Side-chain choices in a minibinder against a viral tail fiber assembly protein

The site on this viral tail fiber assembly protein poses a mixed chemical problem. Aromatic and aliphatic side chains lie among charged ones, beside a strand whose backbone offers hydrogen bonds, so a binder must cover oily surface while accommodating polar groups. All structures and binding outcomes described here are computed predictions, not measurements.

Target sequence: MVVYNNWKWTNGEKVSGDNFIIEITREGVSWYDLMVELDKQSNRSVVCVSPEGDIAWMTKGSVSEKFAPSNGYSVIVVESTPFTEETWRDYKFDGEKFVEKPKAVAAVRTKEDIMADLLALQAELQKL

Starting minibinder, 66 residues: QLYTLSDFRNSSQEDIREIFKNSKVESGSNSKGYSYLRVEMEDGTIYVFVFNKDGKLIAVDPFPKQ

The predicted pose of the binder on its target:
């Protein structure tokens, strides 16, 4: 696993006339230079995550078809992930690994789960 | 919707300027020789169209809000 963390955008202020400068960098590396190199690779996954670990996108293919990392984001290169291009939204990054998000249990509920909800609703009604 | 590179594949700078002729378009660069068009869409979303030194479109990125 290779982690390229803490990307930064410059403000893009004008330098002269109608021109502006944009830099998207991490530790002296330009994003677009890294993006081009990652596009040459195969047999890997690339995952972009927020500072909070939320997955913004993933690809097994072209990184250039995705988006540059926003301020503070990380780009993670791995051989494999526990998710696919269809399922990555169910996962987040905890700083070391990808973990499954908590699932809603509304589709499969026990009597105990239903009873807890009824008791909680009763308590809310008693506050009125 | 979000635009991506595939929505504009093989477009030149002139092609992008024509497509967005009714929008605010500004040119720019970076220290590594990439060229940019910054386009402000009607909804206020800003996109950066990124060209390599050969003039090939290589990325289409939303500009982050700051």
């Amino acid at each position: 696993m290779v982690v390229y963390n803490n990307w930064k955008w410059t403000n893009g202020e004008k330098v002269s006339g109608d021109n502006f400068i944009i830099e998207i960098t991490r530790e002296g590396v330009s994003w677009y230079d890294l993006m081009v190199e990652l596009d040459k690779q195969s047999n890997r996954s690339v995952v972009c995550v927020s500072p909070e670990g939320d997955i913004a996108w993933m690809t097994k293919g072209s990184v250039s078809e995705k988006f540059a990392p926003s301020n503070g984001y990380s780009v993670i290169v791995v051989e494999s992930t526990p998710f696919t291009e269809e399922t990555w939204r169910d996962y987040k990054f905890d700083g070391e690994k990808f973990v499954e998000k908590p699932k809603a249990v509304a589709a499969v509920r026990t009597k105990e789960d239903i009873m807890a909800d009824l008791l909680a609703l009763q308590a809310e009604l008693q506050k009125l | 919707q979000l635009y991506t590179l595939s929505d504009f594949r093989n477009s030149s700078q002139e092609d992008i300027r024509e497509i967005f002729k009714n929008s605010k378009v500004e040119s720019g660069s970076n220290s590594k020789g990439y060229s940019y068009l910054r386009v402000e869409m009607e909804d206020g979303t800003i996109y950066v169209f990124v060209f390599n030194k050969d003039g090939k479109l290589i990325a289409v990125d939303p500009f982050p809000k700051q």

The binder meets the target with four strands and several loops. Each variant is made from, and compared with, the best design so far, initially the starting design. Edited residues always belong to the binder.

Q: What is the effect of histidine in place of Arg38 in strand 2, with threonine in place of Ile58 in strand 4?

A: The variant ranks worse and is set aside. His38 retains contact with the target's Phe20 and adds Ile22, but Thr58 only grazes target Met35, against which isoleucine rested. Binder Ser27 also loses hydrogen bonds to target Asn19 and Phe20. Reduced nonpolar packing may contribute, though the edits cannot be judged separately.

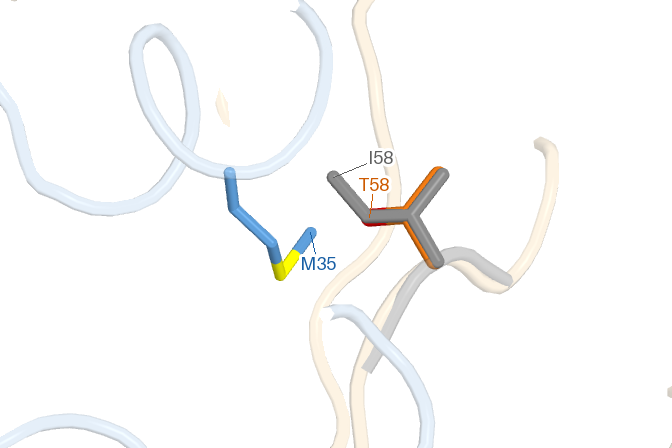
Threonine in place of Ile58 near target Met35, with the old binder laid onto the new pose, the old side chain gray, the new orange and the target blue. Throughout, dashed lines are the polar contacts of just the one model drawn; some don't hold up in repeat predictions, and the text doesn't count them.

Q: How does tryptophan in place of Asn30, in strand 1, fare?

A: It ranks about the same and is not kept. Asparagine only brushed the target, whereas tryptophan lies against its Ile22, Glu23, Ile24 and Tyr32 and hydrogen-bonds to its Ser30. Binder Ser27 and Ser29 lose hydrogen bonds, perhaps offsetting the added packing.

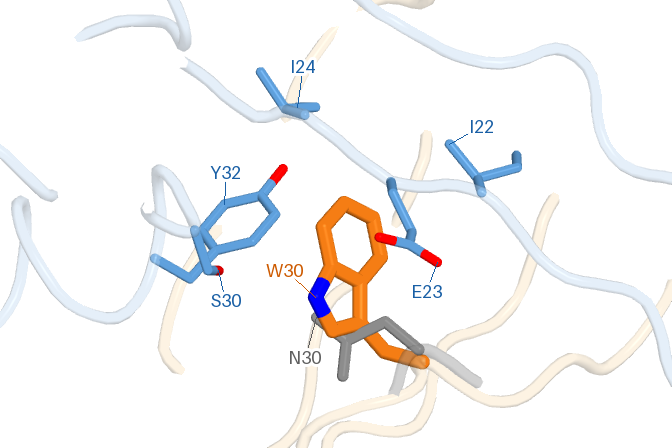
Tryptophan in place of Asn30, with target Ile22, Glu23, Ile24, Ser30 and Tyr32.

Q: What about valine in place of Gly28, on the same strand?

A: Predicted binding is essentially unchanged, and glycine stays. Valine turns a faint touch on target Phe20 into packing across Phe20, Ile21 and Ile22. Again binder Ser27 and Ser29 give up hydrogen bonds, suggesting a similar trade.

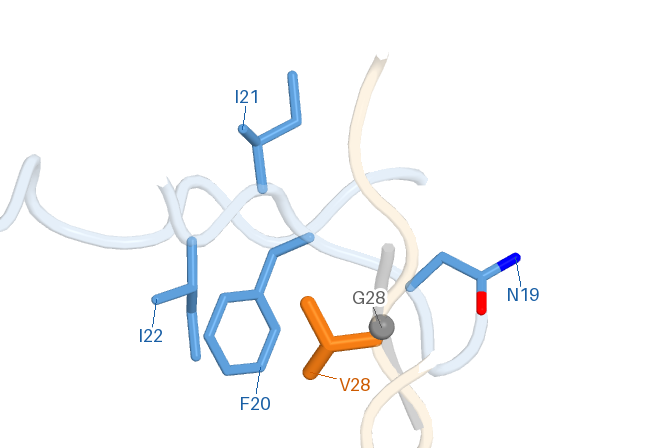
Valine in place of Gly28, with target Asn19, Phe20, Ile21 and Ile22.

Q: What follows from aspartate in place of Asn30?

A: This is a predicted gain, and the variant becomes the best design so far. Asparagine lightly touched target Ile22, Glu23 and Ser30, while aspartate puts a negative charge near that glutamate. Like charges normally repel, so the contacts do not explain the gain.

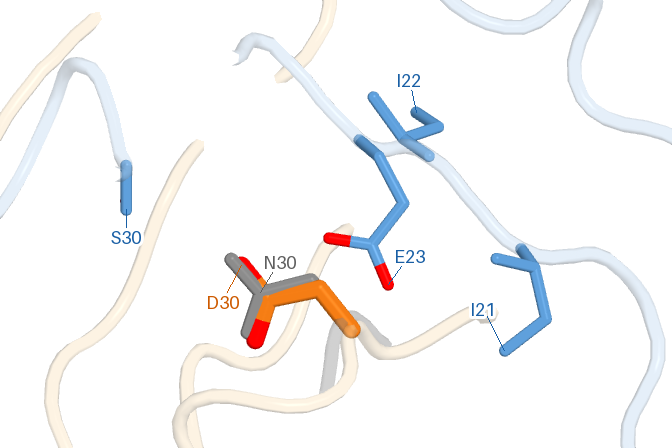
Aspartate in place of Asn30, with target Ile21, Ile22, Glu23 and Ser30.

Q: What happens with isoleucine in place of Leu5, leucine in place of Val60 and isoleucine in place of Pro64?

A: The variant is inferior by the score and is dropped. In the loops, Ile5 keeps target Glu65 but loses Ser64, and Ile64 gives up proline's contact with target Trp9. Position 60 in strand 4 stays peripheral. Binder Thr4, Ser6 and Tyr36 also lose contacts, so the cost may be widely spread.

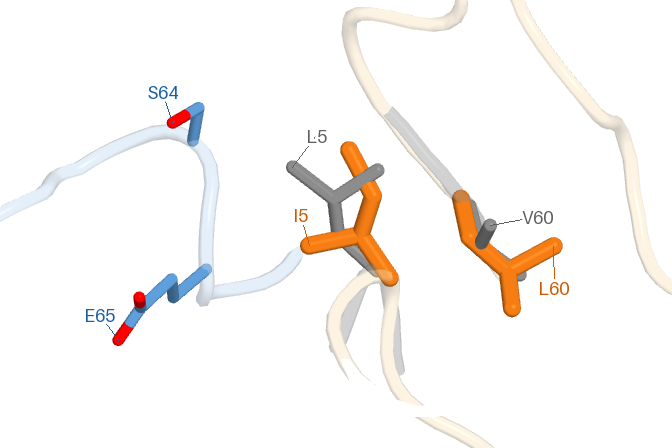
Isoleucine in place of Leu5 and leucine in place of Val60, with target Ser64 and Glu65.

Q: How do lysine in place of Ser27, glutamine in place of Tyr34 and glutamate in place of Arg38 perform together?

A: They bring a large predicted loss and are discarded. Lys27 trades a hydrogen bond to target Asn19 for contact with Asp18 and a backbone bond to Phe20, which binder Glu38 still touches. In strand 2, Gln34 loses tyrosine's hydrogen bond to target Asp33 and most of its contact with Tyr32. The missing ring is a plausible cause, though not an isolated one.

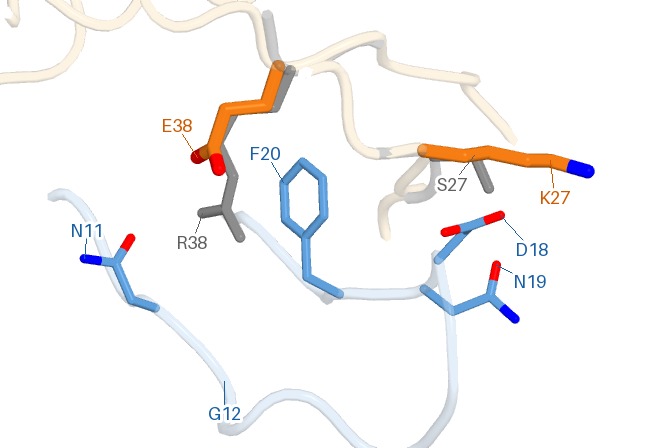
Lysine in place of Ser27 and glutamate in place of Arg38, with target Asp18, Asn19 and Phe20.

Q: What comes of isoleucine in place of Leu5, valine in place of Ile58 and glycine in place of Ala59?

A: This variant scores below the best design so far, which stands. The smaller strand 4 residues no longer sit snugly against target Met35 and Tyr32, possibly leaving that patch poorly covered. Ile5 again loses target Ser64, and binder Ser6 loses its backbone hydrogen bond to target Glu65.

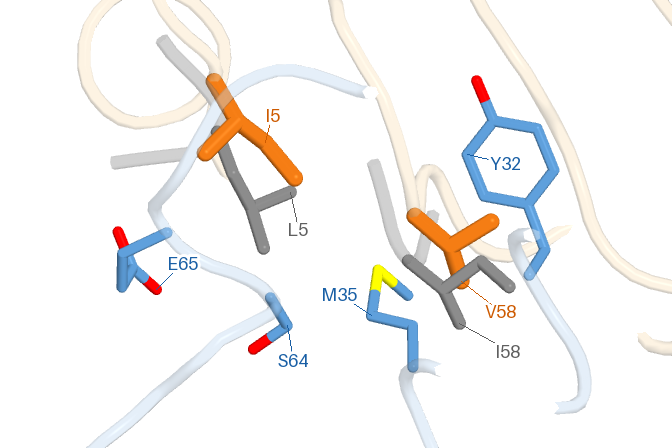
Isoleucine in place of Leu5 and valine in place of Ile58, with target Tyr32, Met35, Ser64 and Glu65.

Q: What about leucine in place of Glu26, phenylalanine in place of Tyr34 and asparagine in place of Val50?

A: The variant ranks far worse and is not kept. It cannot be placed reliably on the target, so its contacts are unknown. Previously, Glu26 met target Phe20, Tyr34 hydrogen-bonded to target Asp33, and Val50 in strand 3 rested on target Tyr32. Removing the hydroxyl or making a nonpolar contact polar could each be costly.

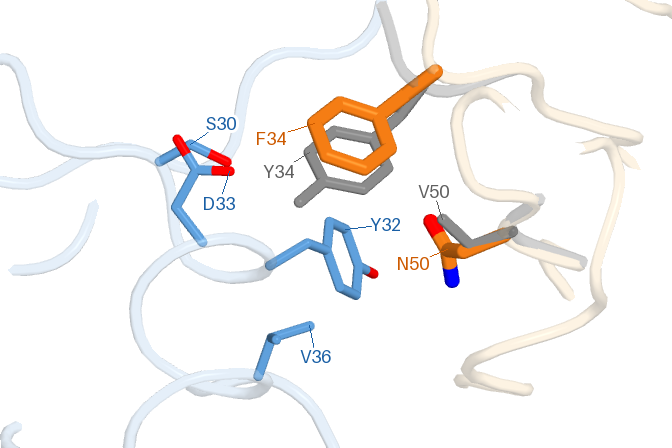
Phenylalanine in place of Tyr34 and asparagine in place of Val50, laid onto the earlier pose near target Tyr32 and Asp33.

Q: How does tyrosine in place of Gly28 fare alongside lysine in place of Val60?

A: The variant is predicted to bind far worse, and both edits are dropped. Gly28 only skimmed target Phe20, as Val60 did target Lys66 and Phe67. The larger side chains may not fit, but the new pose is too uncertain to tell.

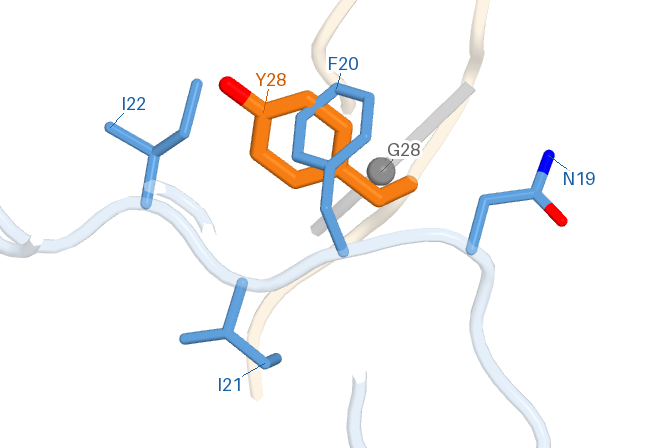
Tyrosine in place of Gly28, laid onto the earlier pose near target Asn19, Phe20, Ile21 and Ile22.

Q: What does leucine in place of Glu26, in strand 1, do alone?

A: It scores about level and is not adopted. Leucine preserves contact with target Phe20 and adds Asp18. This tolerance suggests that the earlier loss involving Leu26 owed more to the edits at binder positions 34 and 50, singly or together.

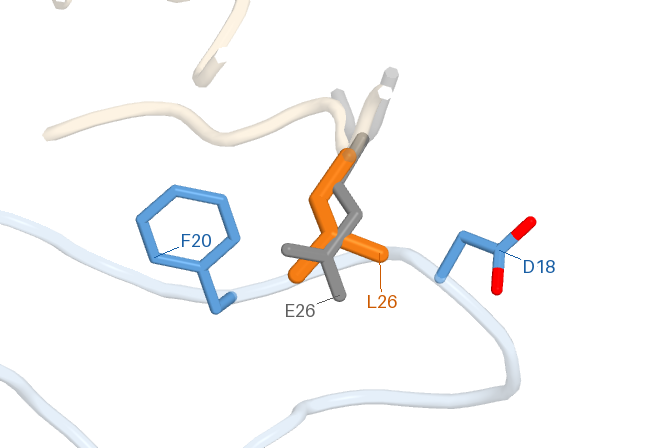
Leucine in place of Glu26, with target Asp18 and Phe20.

Q: What results from alanine in place of Ser35, leucine in place of Pro62 and glutamate in place of Phe63?

A: The variant is superior by the score, and all three edits carry forward. Position 35 in strand 2 has no stable target contact either way, and Leu62 in strand 4 meets target Phe67 as proline did. In the adjoining loop, Glu63 retains target Trp9 but loses Asn11 and Ile22. Binder Asp61 gains packing on target Tyr32, while binder Thr4 leaves target Phe67. These mixed changes offer no clear explanation.

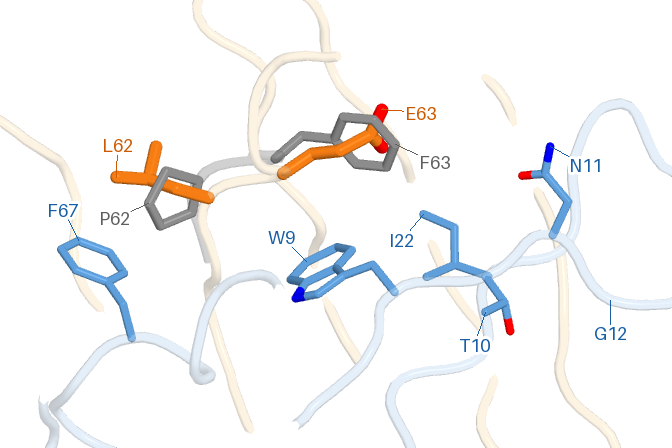
Glutamate in place of Phe63 and leucine in place of Pro62, with target Trp9, Asn11, Ile22 and Phe67.

Q: What is the effect of tryptophan in place of Val60?

A: A large predicted loss follows, so valine stays. Where valine made only glancing contact, tryptophan engages target Phe67, Lys111, Ile114, Met115 and Leu118. Meanwhile binder Leu2, Leu5 and Ser6 lose contacts with target Phe67, Ser64 and Glu65, respectively. The bulky ring seems to rearrange the interface at that loop's expense.

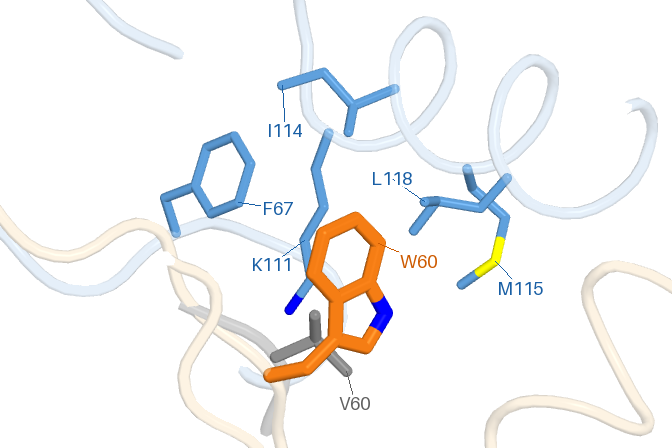
Tryptophan in place of Val60, with the old binder laid onto the new pose near target Phe67, Lys111, Ile114, Met115 and Leu118.

Q: How does tyrosine in place of Arg9, a loop residue, compare?

A: The ranking hardly moves, and arginine is retained. Tyrosine gives up the salt bridge to target Glu65 and finds no lasting contact, suggesting that the bridge matters little. Binder Asp30 also ceases to lie near target Glu23, which could compensate.

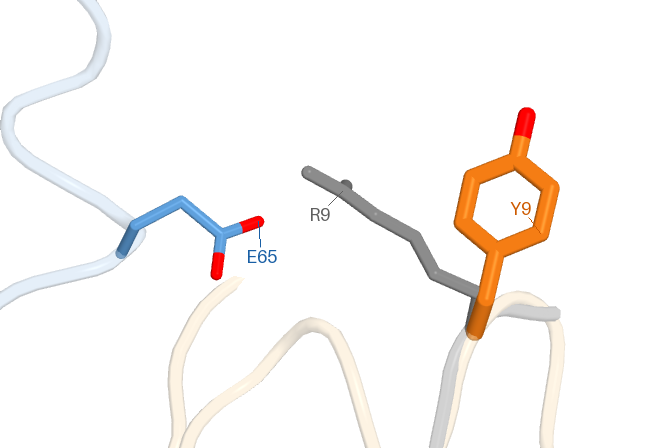
Tyrosine in place of Arg9, with target Glu65.

Q: What happens with aspartate in place of Glu26 and methionine in place of Tyr36?

A: The variant scores above the best design so far and replaces it. Asp26 still meets target Phe20, now near the like-charged Asp18, and Met36 in strand 2 preserves packing on target Tyr32. Binder Lys32 gains contact with target Ser30. A flexible methionine might ease the fit, but neither edit can be credited alone.

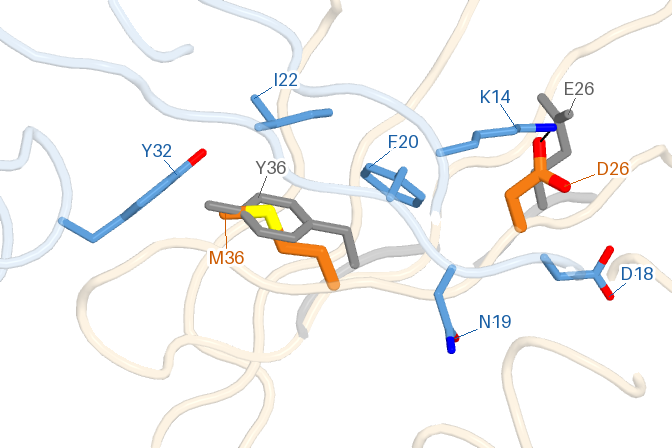
Aspartate in place of Glu26 and methionine in place of Tyr36, with target Asp18, Phe20, Ile22 and Tyr32.

Q: What does leucine in place of Val60 do by itself?

A: It ranks about the same and is not kept. Both side chains merely brush target Lys66 and Phe67, though binder Asp61 gains contact with target Trp9. A modest aliphatic enlargement appears tolerable here.

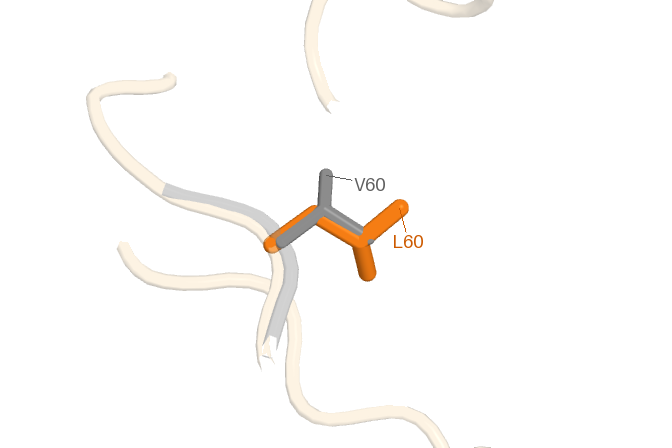
Leucine in place of Val60, with no target residue near enough to draw.

Q: What about histidine in place of Ser6, in the N-terminal loop?

A: Predicted binding holds steady, and serine stays. The hydrogen bond to target Glu65 survives, presumably because it uses the binder's backbone. Binder Arg9 regains a salt bridge to that glutamate without evident benefit.

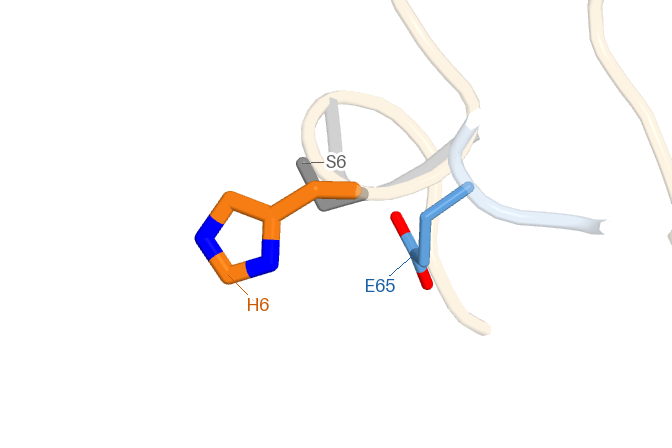
Histidine in place of Ser6, with target Glu65.

Q: How do glutamine in place of Ser27 and asparagine in place of Lys32 fare?

A: They are about neutral by the score and are not adopted. Gln27 loses the hydrogen bonds to target Asn19 and Phe20, and binder Val48 leaves target Ile22. Loop residue Asn32 keeps contact with target Ser30 and adds a hydrogen bond to Asp33, possibly balancing those losses.

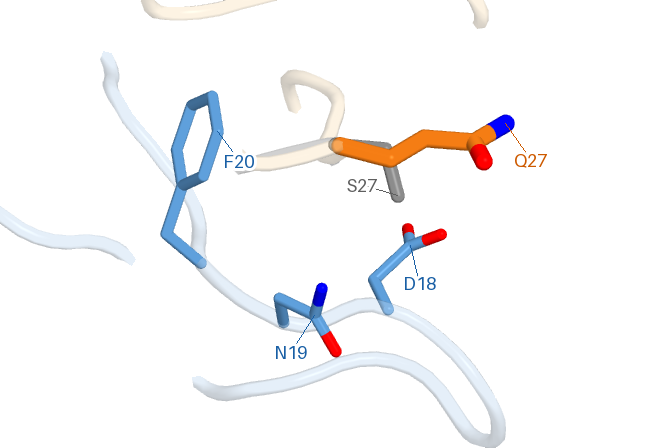
Glutamine in place of Ser27, with target Asp18, Asn19 and Phe20.

Q: What follows from tryptophan in place of Glu63?

A: The variant roughly ties, so glutamate remains. Tryptophan extends contact from target Trp9 to Phe20 and Ile22, but binder Val48 loses target Trp9 and Ile22. The ring may be redistributing packing more than adding to it.

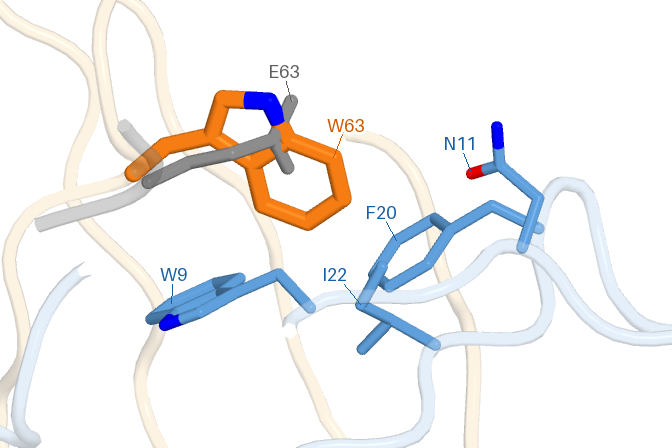
Tryptophan in place of Glu63, with target Trp9, Asn11, Phe20 and Ile22.

Q: What comes of histidine in place of Ser27 with lysine in place of Asp30?

A: The variant is predicted to bind worse and is set aside. His27 loses serine's hydrogen bonds, and Lys30 removes the like-charge pairing with target Glu23 but only grazes Ile21. Binder Ser29 and Ser31 lose backbone hydrogen bonds to target Ile22 and Glu23, suggesting that the strand pairing loosens.

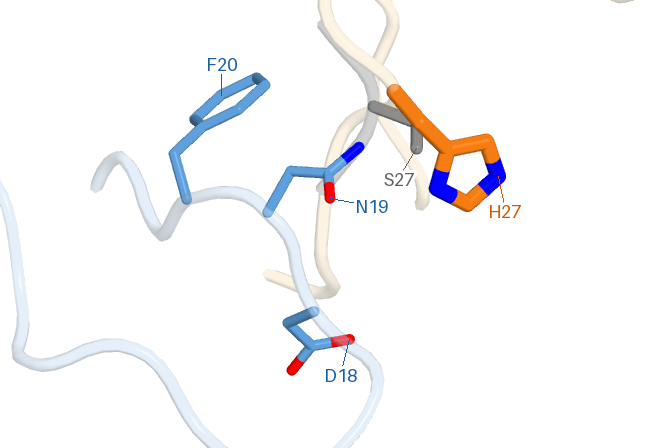
Histidine in place of Ser27, with target Asp18, Asn19 and Phe20.

The best design overall carries Asp26, Asp30, Ala35, Met36, Leu62 and Glu63. It ranks far better than the start, and its interface is predicted with confidence.

Final sequence: QLYTLSDFRNSSQEDIREIFKNSKVDSGSDSKGYAMLRVEMEDGTIYVFVFNKDGKLIAVDLEPKQ

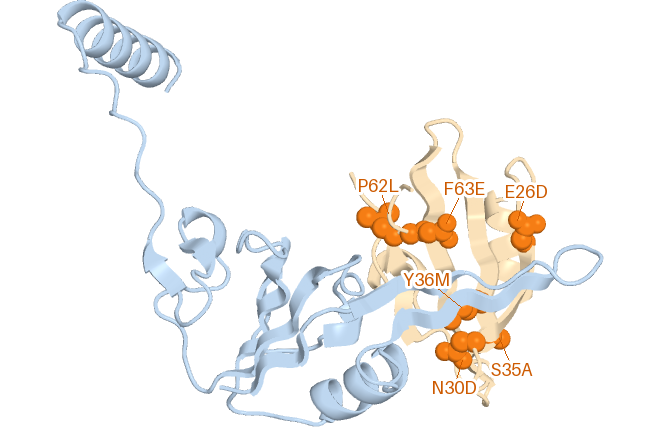
The whole final complex, with the target pale blue, the binder pale orange and side chains that differ from the start as orange spheres.

The predictions favor a binder that pairs strand 1 with the backbone of target Phe20 and Ile22, using small polar serines at positions 27, 29 and 31. Aspartate is preferred at binder position 30, for reasons the contacts leave open. Over target Tyr32 and Met35, they favor largely nonpolar cover from binder Tyr34, Met36, Val50, Ile58 and Ala59, with Tyr34 hydrogen-bonding to target Asp33 and binder Asp61 to target Tyr32. Binder Leu2, Thr4, Leu5 and Leu62 cover the target's Ser64 to Phe67 stretch, while binder Val48, Glu63 and Pro64 meet its Trp9.

The predictions disfavor tryptophan at binder position 60, where valine or leucine suffices. On the less direct evidence of combined edits, they also disfavor shrinking positions 58 and 59, replacing Tyr34, making position 50 polar, and pairing tyrosine at 28 with lysine at 60. Extra packing brings no predicted gain where it displaces existing hydrogen bonds or neighboring contacts.